The target is a flavodoxin from Weissella, possibly a single domain of the protein, with the sequence: MTKTLIVFYSRSGNTKEVAELIQAMVGGDLIRIETRERRPTNYREEVAKNQLEQETHFLPEIATKIDNFDEYQNVFIGTPTWNMALPQAMVSFLKEYDFSGKVILPFNTNGGYGVGSTFNQIEANINDAKITPGFYTKGGEESKGILFTIKGSYRDSILVQLDKWVKQNYK

The starting design is a 64-residue minibinder with the sequence: DIFERIIKRQLETIKSLLKNNKYSEKALKEVEELLEKAKNTKDKVEKIIILGMALTVLAPPDFN

Structure prediction before any mutation:
């Protein structure tokens, strides 16, 4: 049995919900990426901090440790879109581990403007791995006070799409 | 100094957005309060965060 990791970064819970749905489908270890320094709870402060981090290419320190990372053959990597790019916490994570020889299954939640550069950045930071087509879906729009949308009938429609994507790309 | 360059650009962008767009009275009051706070902040990183909060009121990025 191949060993599967599902690792994700999430602020408002939409990326977390997709990660949990994947775990329900395939099993594996579910791990949330957390930064060592606490992130702002205030939305506008977090947006401003992210913009500064992205512009300066700052690499926040990651508190999360993934023991026996080399044993995972399949790695789902979940991220939101922040200002059309990866949160810098995800960049830090990608630089900290060796993904050689693995199958990488990226997934994304966004506010409706798409994945931005997130999948390209994941690909650019990973060497010698097979990276499948990514799955993406609309989450909330925190600027409009809509924090978490992946519930109810929308959650059910995501399950259908996610199941198809998993069956196409996950062995 | 990268921080001074960022601050300059933030102020120019806020000015342009305010000149070229219509905003609710609530948004304008929030931006005014943030600009006053930034004016009274000497630390450059703190100032950048406050000005970034004002930019988020005026032009929120896709962020989720």

The site has two parts. One is a helical stretch of the target running from Y43 to T56. The other is a cluster of neighboring loops and strand residues that includes S12, T81 to M84, T109 to Y113 and G140.

The binder lays its third helix against the helical stretch, with I48, I49, M53, T56 and V57 making contact. Two salt bridges flank this patch, joining binder R9 to target E55 and binder E30 to target R44. The binder's tail, P60 to N64, reaches into the loops.

The structures and binding effects described here are plausible, but they are all computed, not measured. Each variant is made from the running best, initially the starting design, and is compared with it.

The first variant, A27I, is expected to make little difference to binding. Position 27 lies in the binder's second helix, and neither alanine nor the larger isoleucine keeps a steady contact with the target. The added bulk has nothing on the target to grip, and the starting design remains the running best.

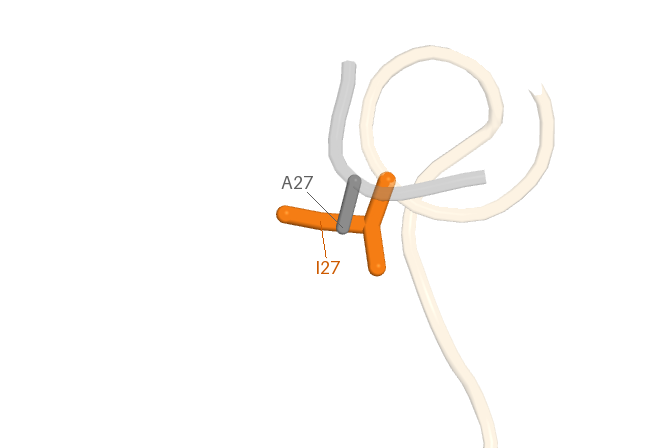
A27I, with no target residue near enough to draw; in the close-ups the old side chain is gray, the new one orange and the target's residues blue. Throughout, dashed lines are the polar contacts of just the one model drawn; the text counts only contacts that most of the models share.

D62L, in the binder's tail, is expected to hurt badly. The aspartate forms a backbone-to-backbone hydrogen bond with target N83, and it both packs against target G111 and Y113 and hydrogen-bonds to their backbone. With leucine, the binder has no reliable predicted placement. Leucine is similar in shape but has no side-chain atoms that can hydrogen-bond, which suggests that this spot needs a polar group. The edit is dropped.

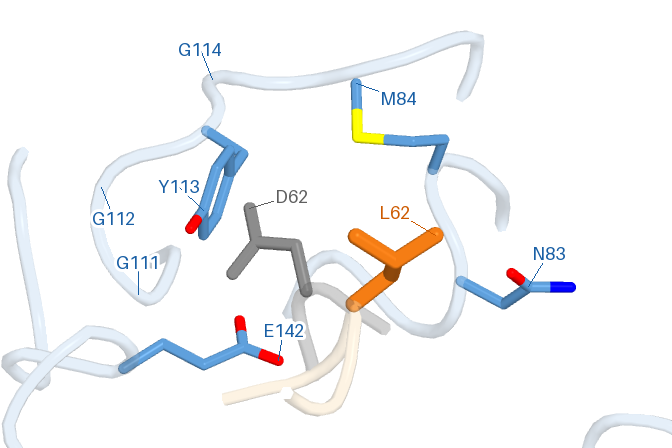
D62L beside target N83, M84 and the loop from G111 to G114.

With M53L, in the third helix, binding is expected to suffer heavily. Methionine lies against target R44 and E45, charged residues whose carbon stems offer a nonpolar surface. The leucine variant yields no trustworthy model of the complex, so there are no new contacts to inspect. Possibly the slender, flexible methionine follows this surface in a way that a branched side chain cannot. M53 stays.

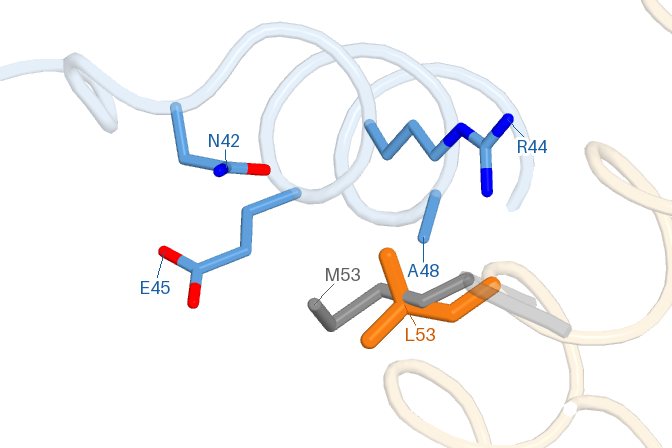
M53L with target N42, R44, E45 and A48.

The next variant combines E30D in the second helix with N64W at the end of the tail, and the pair is expected to hurt severely. Binder E30 had the salt bridge with target R44. Binder N64 hydrogen-bonded to target S12 and to the backbones of T81 and G140, and it packed against N110 and G140. Where the variant would sit is uncertain. Aspartate may be too short for the bridge, or tryptophan too bulky for the polar niche, but the two effects cannot be separated. Neither edit is kept.

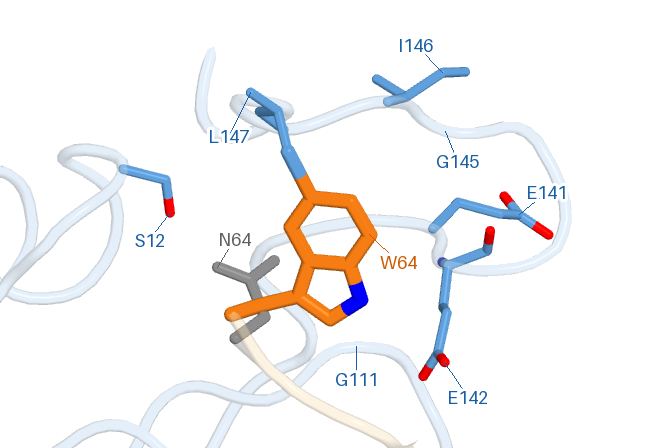
N64W with nearby target residues including S12, G111, E142 and L147.

M53D is expected to do great harm to binding. Methionine's packing on target R44 and E45 is again given up, and no convincing bound arrangement emerges. Aspartate might seem a partner for R44, but it offers little nonpolar surface and brings a negative charge near target E45. Leucine and aspartate are both shorter than methionine and both branched, so reach and shape may be the common problem. The edit is discarded.

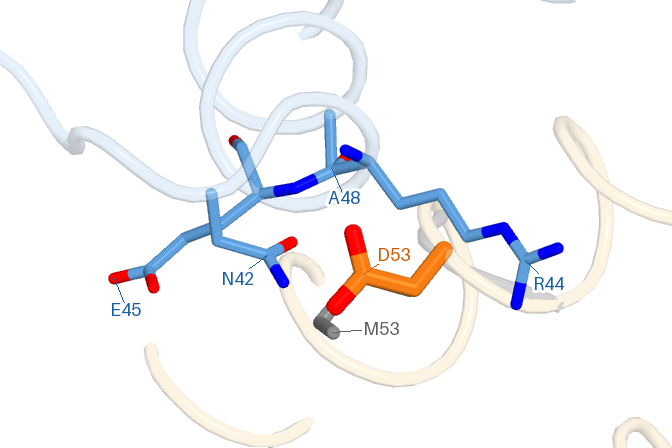
M53D, laid onto the earlier design's pose, with target N42, R44, E45 and A48.

G52T, in the third helix, is also expected to hurt greatly. The glycine only grazes target A48 and Q51, and with threonine the binder cannot be placed with any assurance. A likely explanation is that the helices pass too closely here to admit a branched side chain. A residue with little contact can still matter for the room it leaves, and G52 is retained.

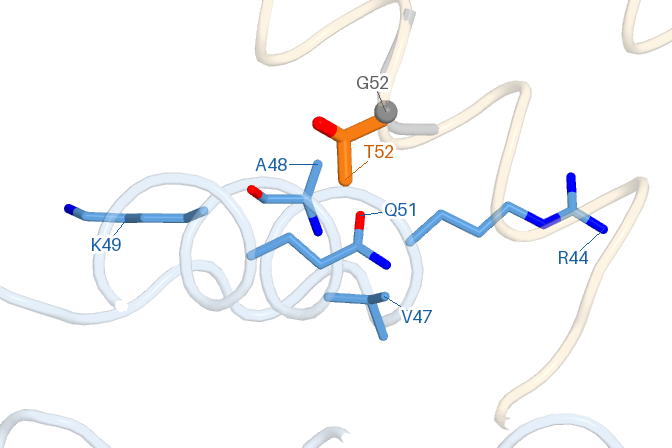
G52T, laid onto the earlier design's pose, with target R44, V47, A48, K49 and Q51.

Together, L11E in the first helix and V45E in the third are expected to help. Position 11 has no lasting target contact as either residue. At binder position 45, valine only brushes target L52, whereas glutamate packs against it, plausibly through its longer carbon stem. Binder D62 also gains contact with target M84. The new packing could contribute, as could a more polar binder surface, but neither edit is tested alone. This variant becomes the running best, carrying both edits forward.

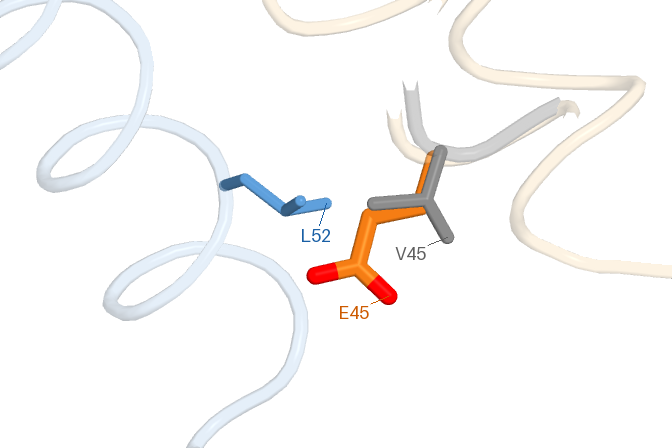
V45E next to target L52.

Editing that new binder glutamate, E45F, is expected to hurt. Phenylalanine still packs against target L52, while in the tail, binder P60 loses its contact with target S143. An aromatic ring looks like a natural partner for leucine, yet it brings no predicted benefit. The position may prefer a side chain with a water-friendly tip, though the contacts do not settle this. The binder keeps E45.

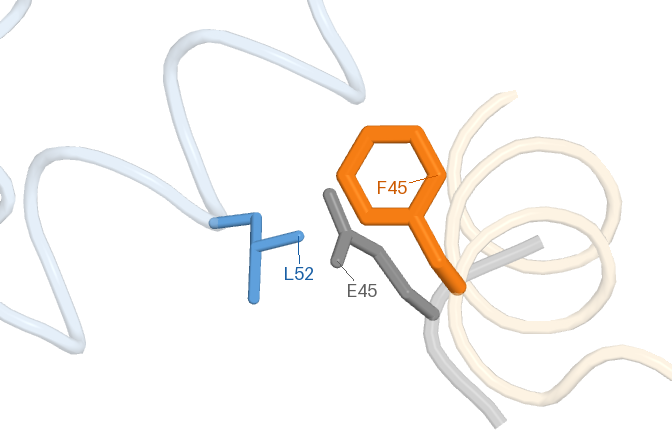
E45F next to target L52.

P61L and F63N, made together in the tail, are expected to hurt substantially. Binder P61 rested on target V47, whereas leucine rests on Y113. Binder F63 was nestled among target Y43, E46, V47, N50 and W82. Asparagine gives up that packing for contacts with T81 and N110 and backbone hydrogen bonds involving Y43 and W82.

Binder T56 gains hydrogen bonds to target R44, but D62 loses target M84 and N64 loses its backbone bond to target T81. The tail appears to rearrange, perhaps from losing proline's stiffness, the aromatic ring or both. The running best is unchanged.

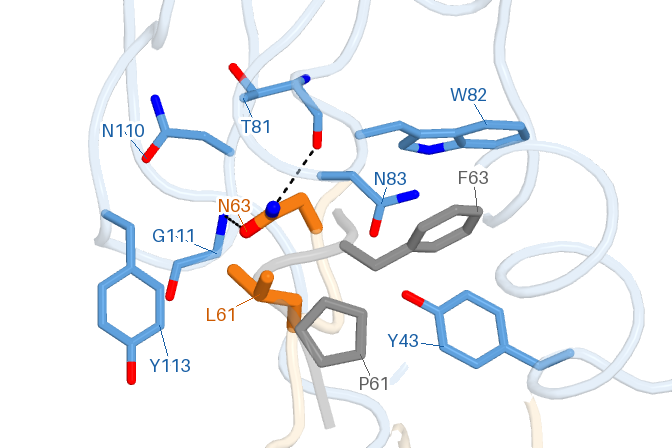
P61L and F63N among target Y43, T81, W82, N83, N110 and Y113.

Y23F, in a binder loop away from the interface, is expected to help. Neither tyrosine nor phenylalanine makes steady contact with the target, so the contacts do not explain the gain. Removing the hydroxyl might suit the binder's own fold, but that is conjecture. F23 joins E11 and E45 in the new running best.

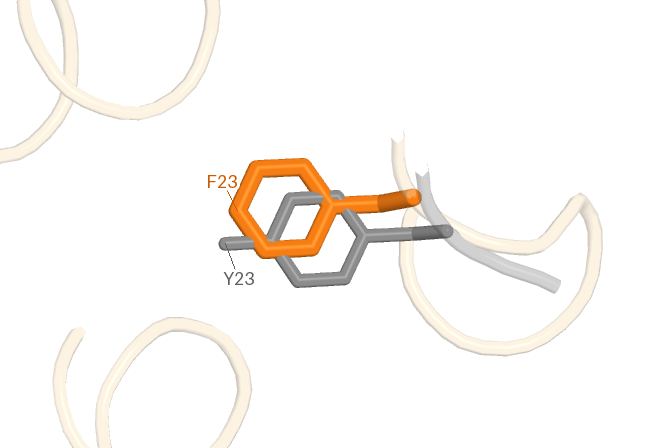
Y23F, with no target residue close enough to be drawn.

For E30F, the expected effect is a large loss of binding. The glutamate's salt bridge to target R44 gives way to a glancing touch from the ring. Binder T56 picks up hydrogen bonds to R44, and binder N64 gains one to target S12 while losing its contact with N110 and its bond to the G140 backbone. Aromatic rings can stack on arginine, but here a well-placed negative charge seems to serve far better. E30 is kept.

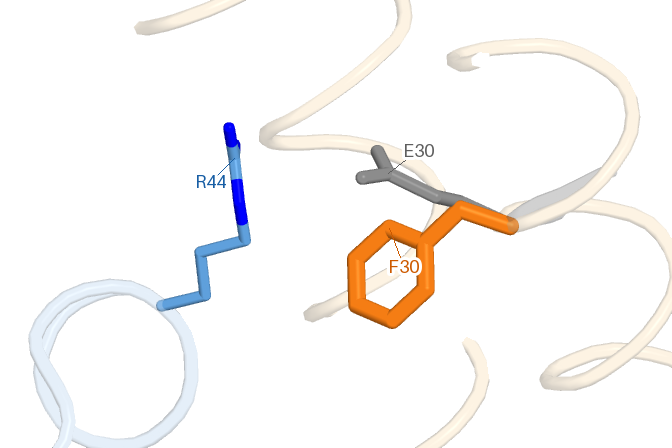
E30F beside target R44.

The third-helix edits E45M and I49L are jointly expected to hurt a great deal. Methionine at binder position 45 scarcely reaches target L52, on which glutamate packed. Leucine at 49 keeps isoleucine's contacts with target A48 and K49 and adds L52. In the tail, D62 trades target M84 for G111, and N64 gains a hydrogen bond to target S12.

These shifts do not clearly account for so large a drop. The result fits a preference for glutamate over nonpolar residues at 45, but I49L could equally be responsible. Both edits are left behind.

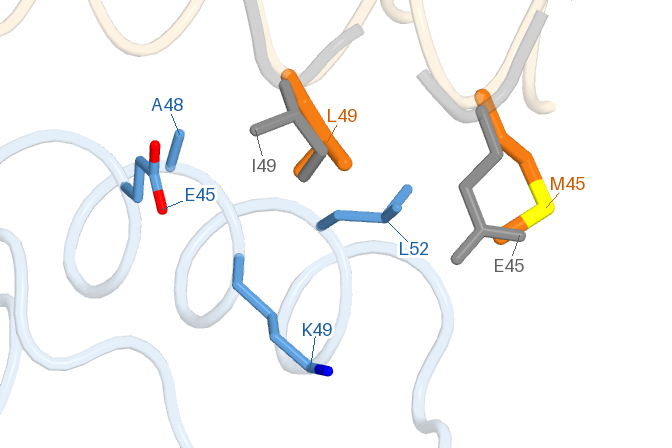
Binder edits E45M and I49L with target E45, A48, K49 and L52.

On its own, F63L is expected to hurt sharply. Leucine retains contact with target Y43, E46, V47 and W82, loses N50, and adds R11 and a backbone hydrogen bond with W82. Its neighbors shift too. Binder P61 loses target N83, D62 loses M84, and N64 loses its backbone bond to T81, although new hydrogen bonds link P61 to target Y43 and N64 to target S12.

As in the variant containing F63N, removing the ring coincides with a disturbed tail. The broad, flat phenylalanine probably fills this pocket in a way that sets its neighbors in place, and it stays.

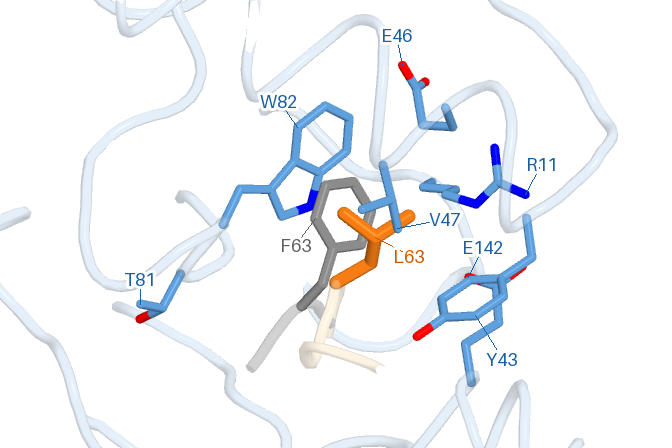
F63L among target R11, Y43, E46, V47 and W82.

D62N is expected to hurt binding. Asparagine preserves the aspartate's backbone bond with target N83 and its packing on M84 and Y113, though binder P61 loses contact with N83. With the contacts so similar, the missing negative charge is a possible cause. Leucine also lacks that charge and was predicted to be far more damaging, so polarity may recover part of what aspartate provides. D62 remains.

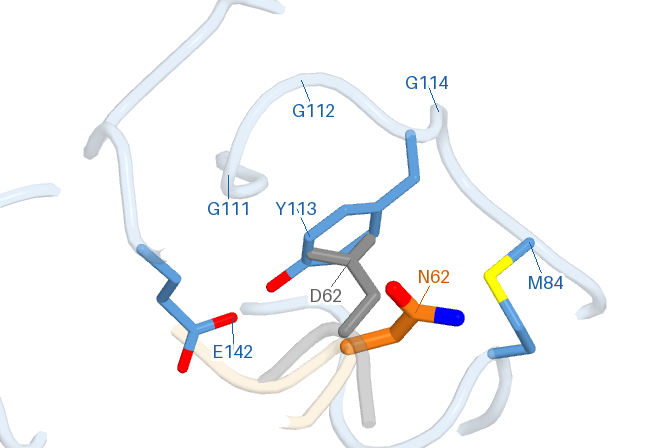
D62N beside target M84, G111 to G114 and E142.

At the binder's C-terminus, N64E is expected to help. Like asparagine, glutamate hydrogen-bonds to the backbones of target T81 and G140 and packs against N110 and G140. It gives up contact with G111, but adds hydrogen bonds to S12, N14 and T109 and packing on N14, T109 and G139. Binder D62 meanwhile exchanges target M84 for G111.

The longer side chain seems to carry its carboxylate to a cluster of hydrogen-bond donors, a good setting for a negative charge. This variant becomes the running best.

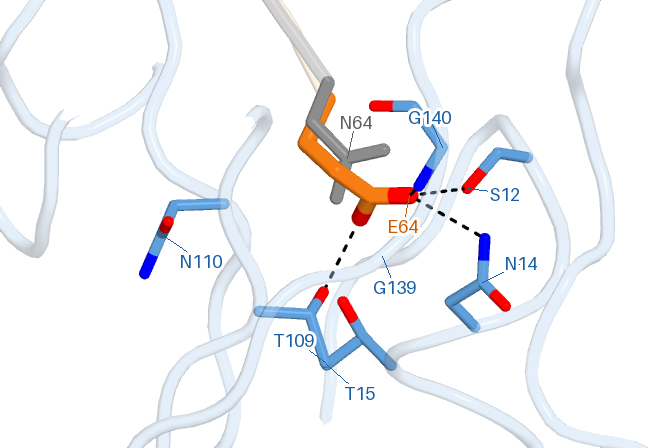
N64E among target S12, N14, T15, T109, N110, G139 and G140.

R9E, in the first helix, is expected to hurt markedly. Arginine formed a salt bridge with target E55, and glutamate instead puts a negative charge beside that acid. Elsewhere, binder T56 loses target Y43, P61 loses N83, and D62 loses its hydrogen bond to the G111 backbone. Turning attraction into repulsion plausibly unsettles the binder well beyond the edited position. R9 is retained.

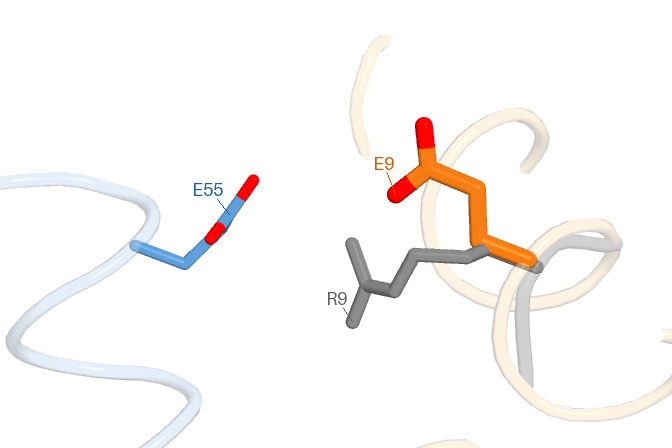
R9E beside target E55.

The best design overall carries L11E, Y23F, V45E and N64E. It is predicted to bind far better than the starting design, with a confidently modelled interface, and its sequence is: DIFERIIKRQEETIKSLLKNNKFSEKALKEVEELLEKAKNTKDKEEKIIILGMALTVLAPPDFE

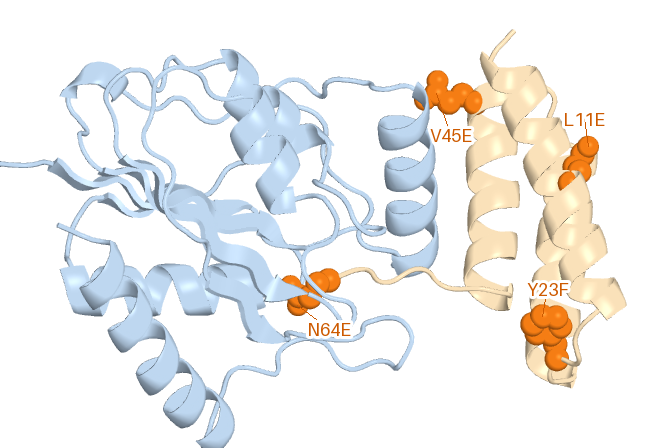
The whole final complex, with the target in pale blue, the binder in pale orange and the side chains that differ from the start as orange spheres.

Against this target, the predictions favor a tail that pairs an aromatic anchor with acidic residues. Binder F63 fills the pocket around target Y43, V47 and W82, D62 lies against the G111 to Y113 loop, and E64 reaches S12, N14 and T109. Smaller side chains at 63 and neutral ones at 62 are best avoided. P61 is worth keeping, though it was never changed alone.

Along the target's helix, the predictions favor a close fit, with slender methionine at binder position 53 and glycine leaving room at 52. Binder I48, I49, T56 and V57 supply further packing, but their individual importance is untested. Beside target L52, glutamate at binder position 45 is preferred to phenylalanine, so extra hydrophobic bulk is no sure gain. E11 and F23 belong to the favored design without any steady target contact.

Finally, the predictions favor complementary charges on the flanks: positive R9 for target E55, and negative E30 for target R44. Reversing the first charge or replacing the second with an aromatic ring is expected to cost heavily.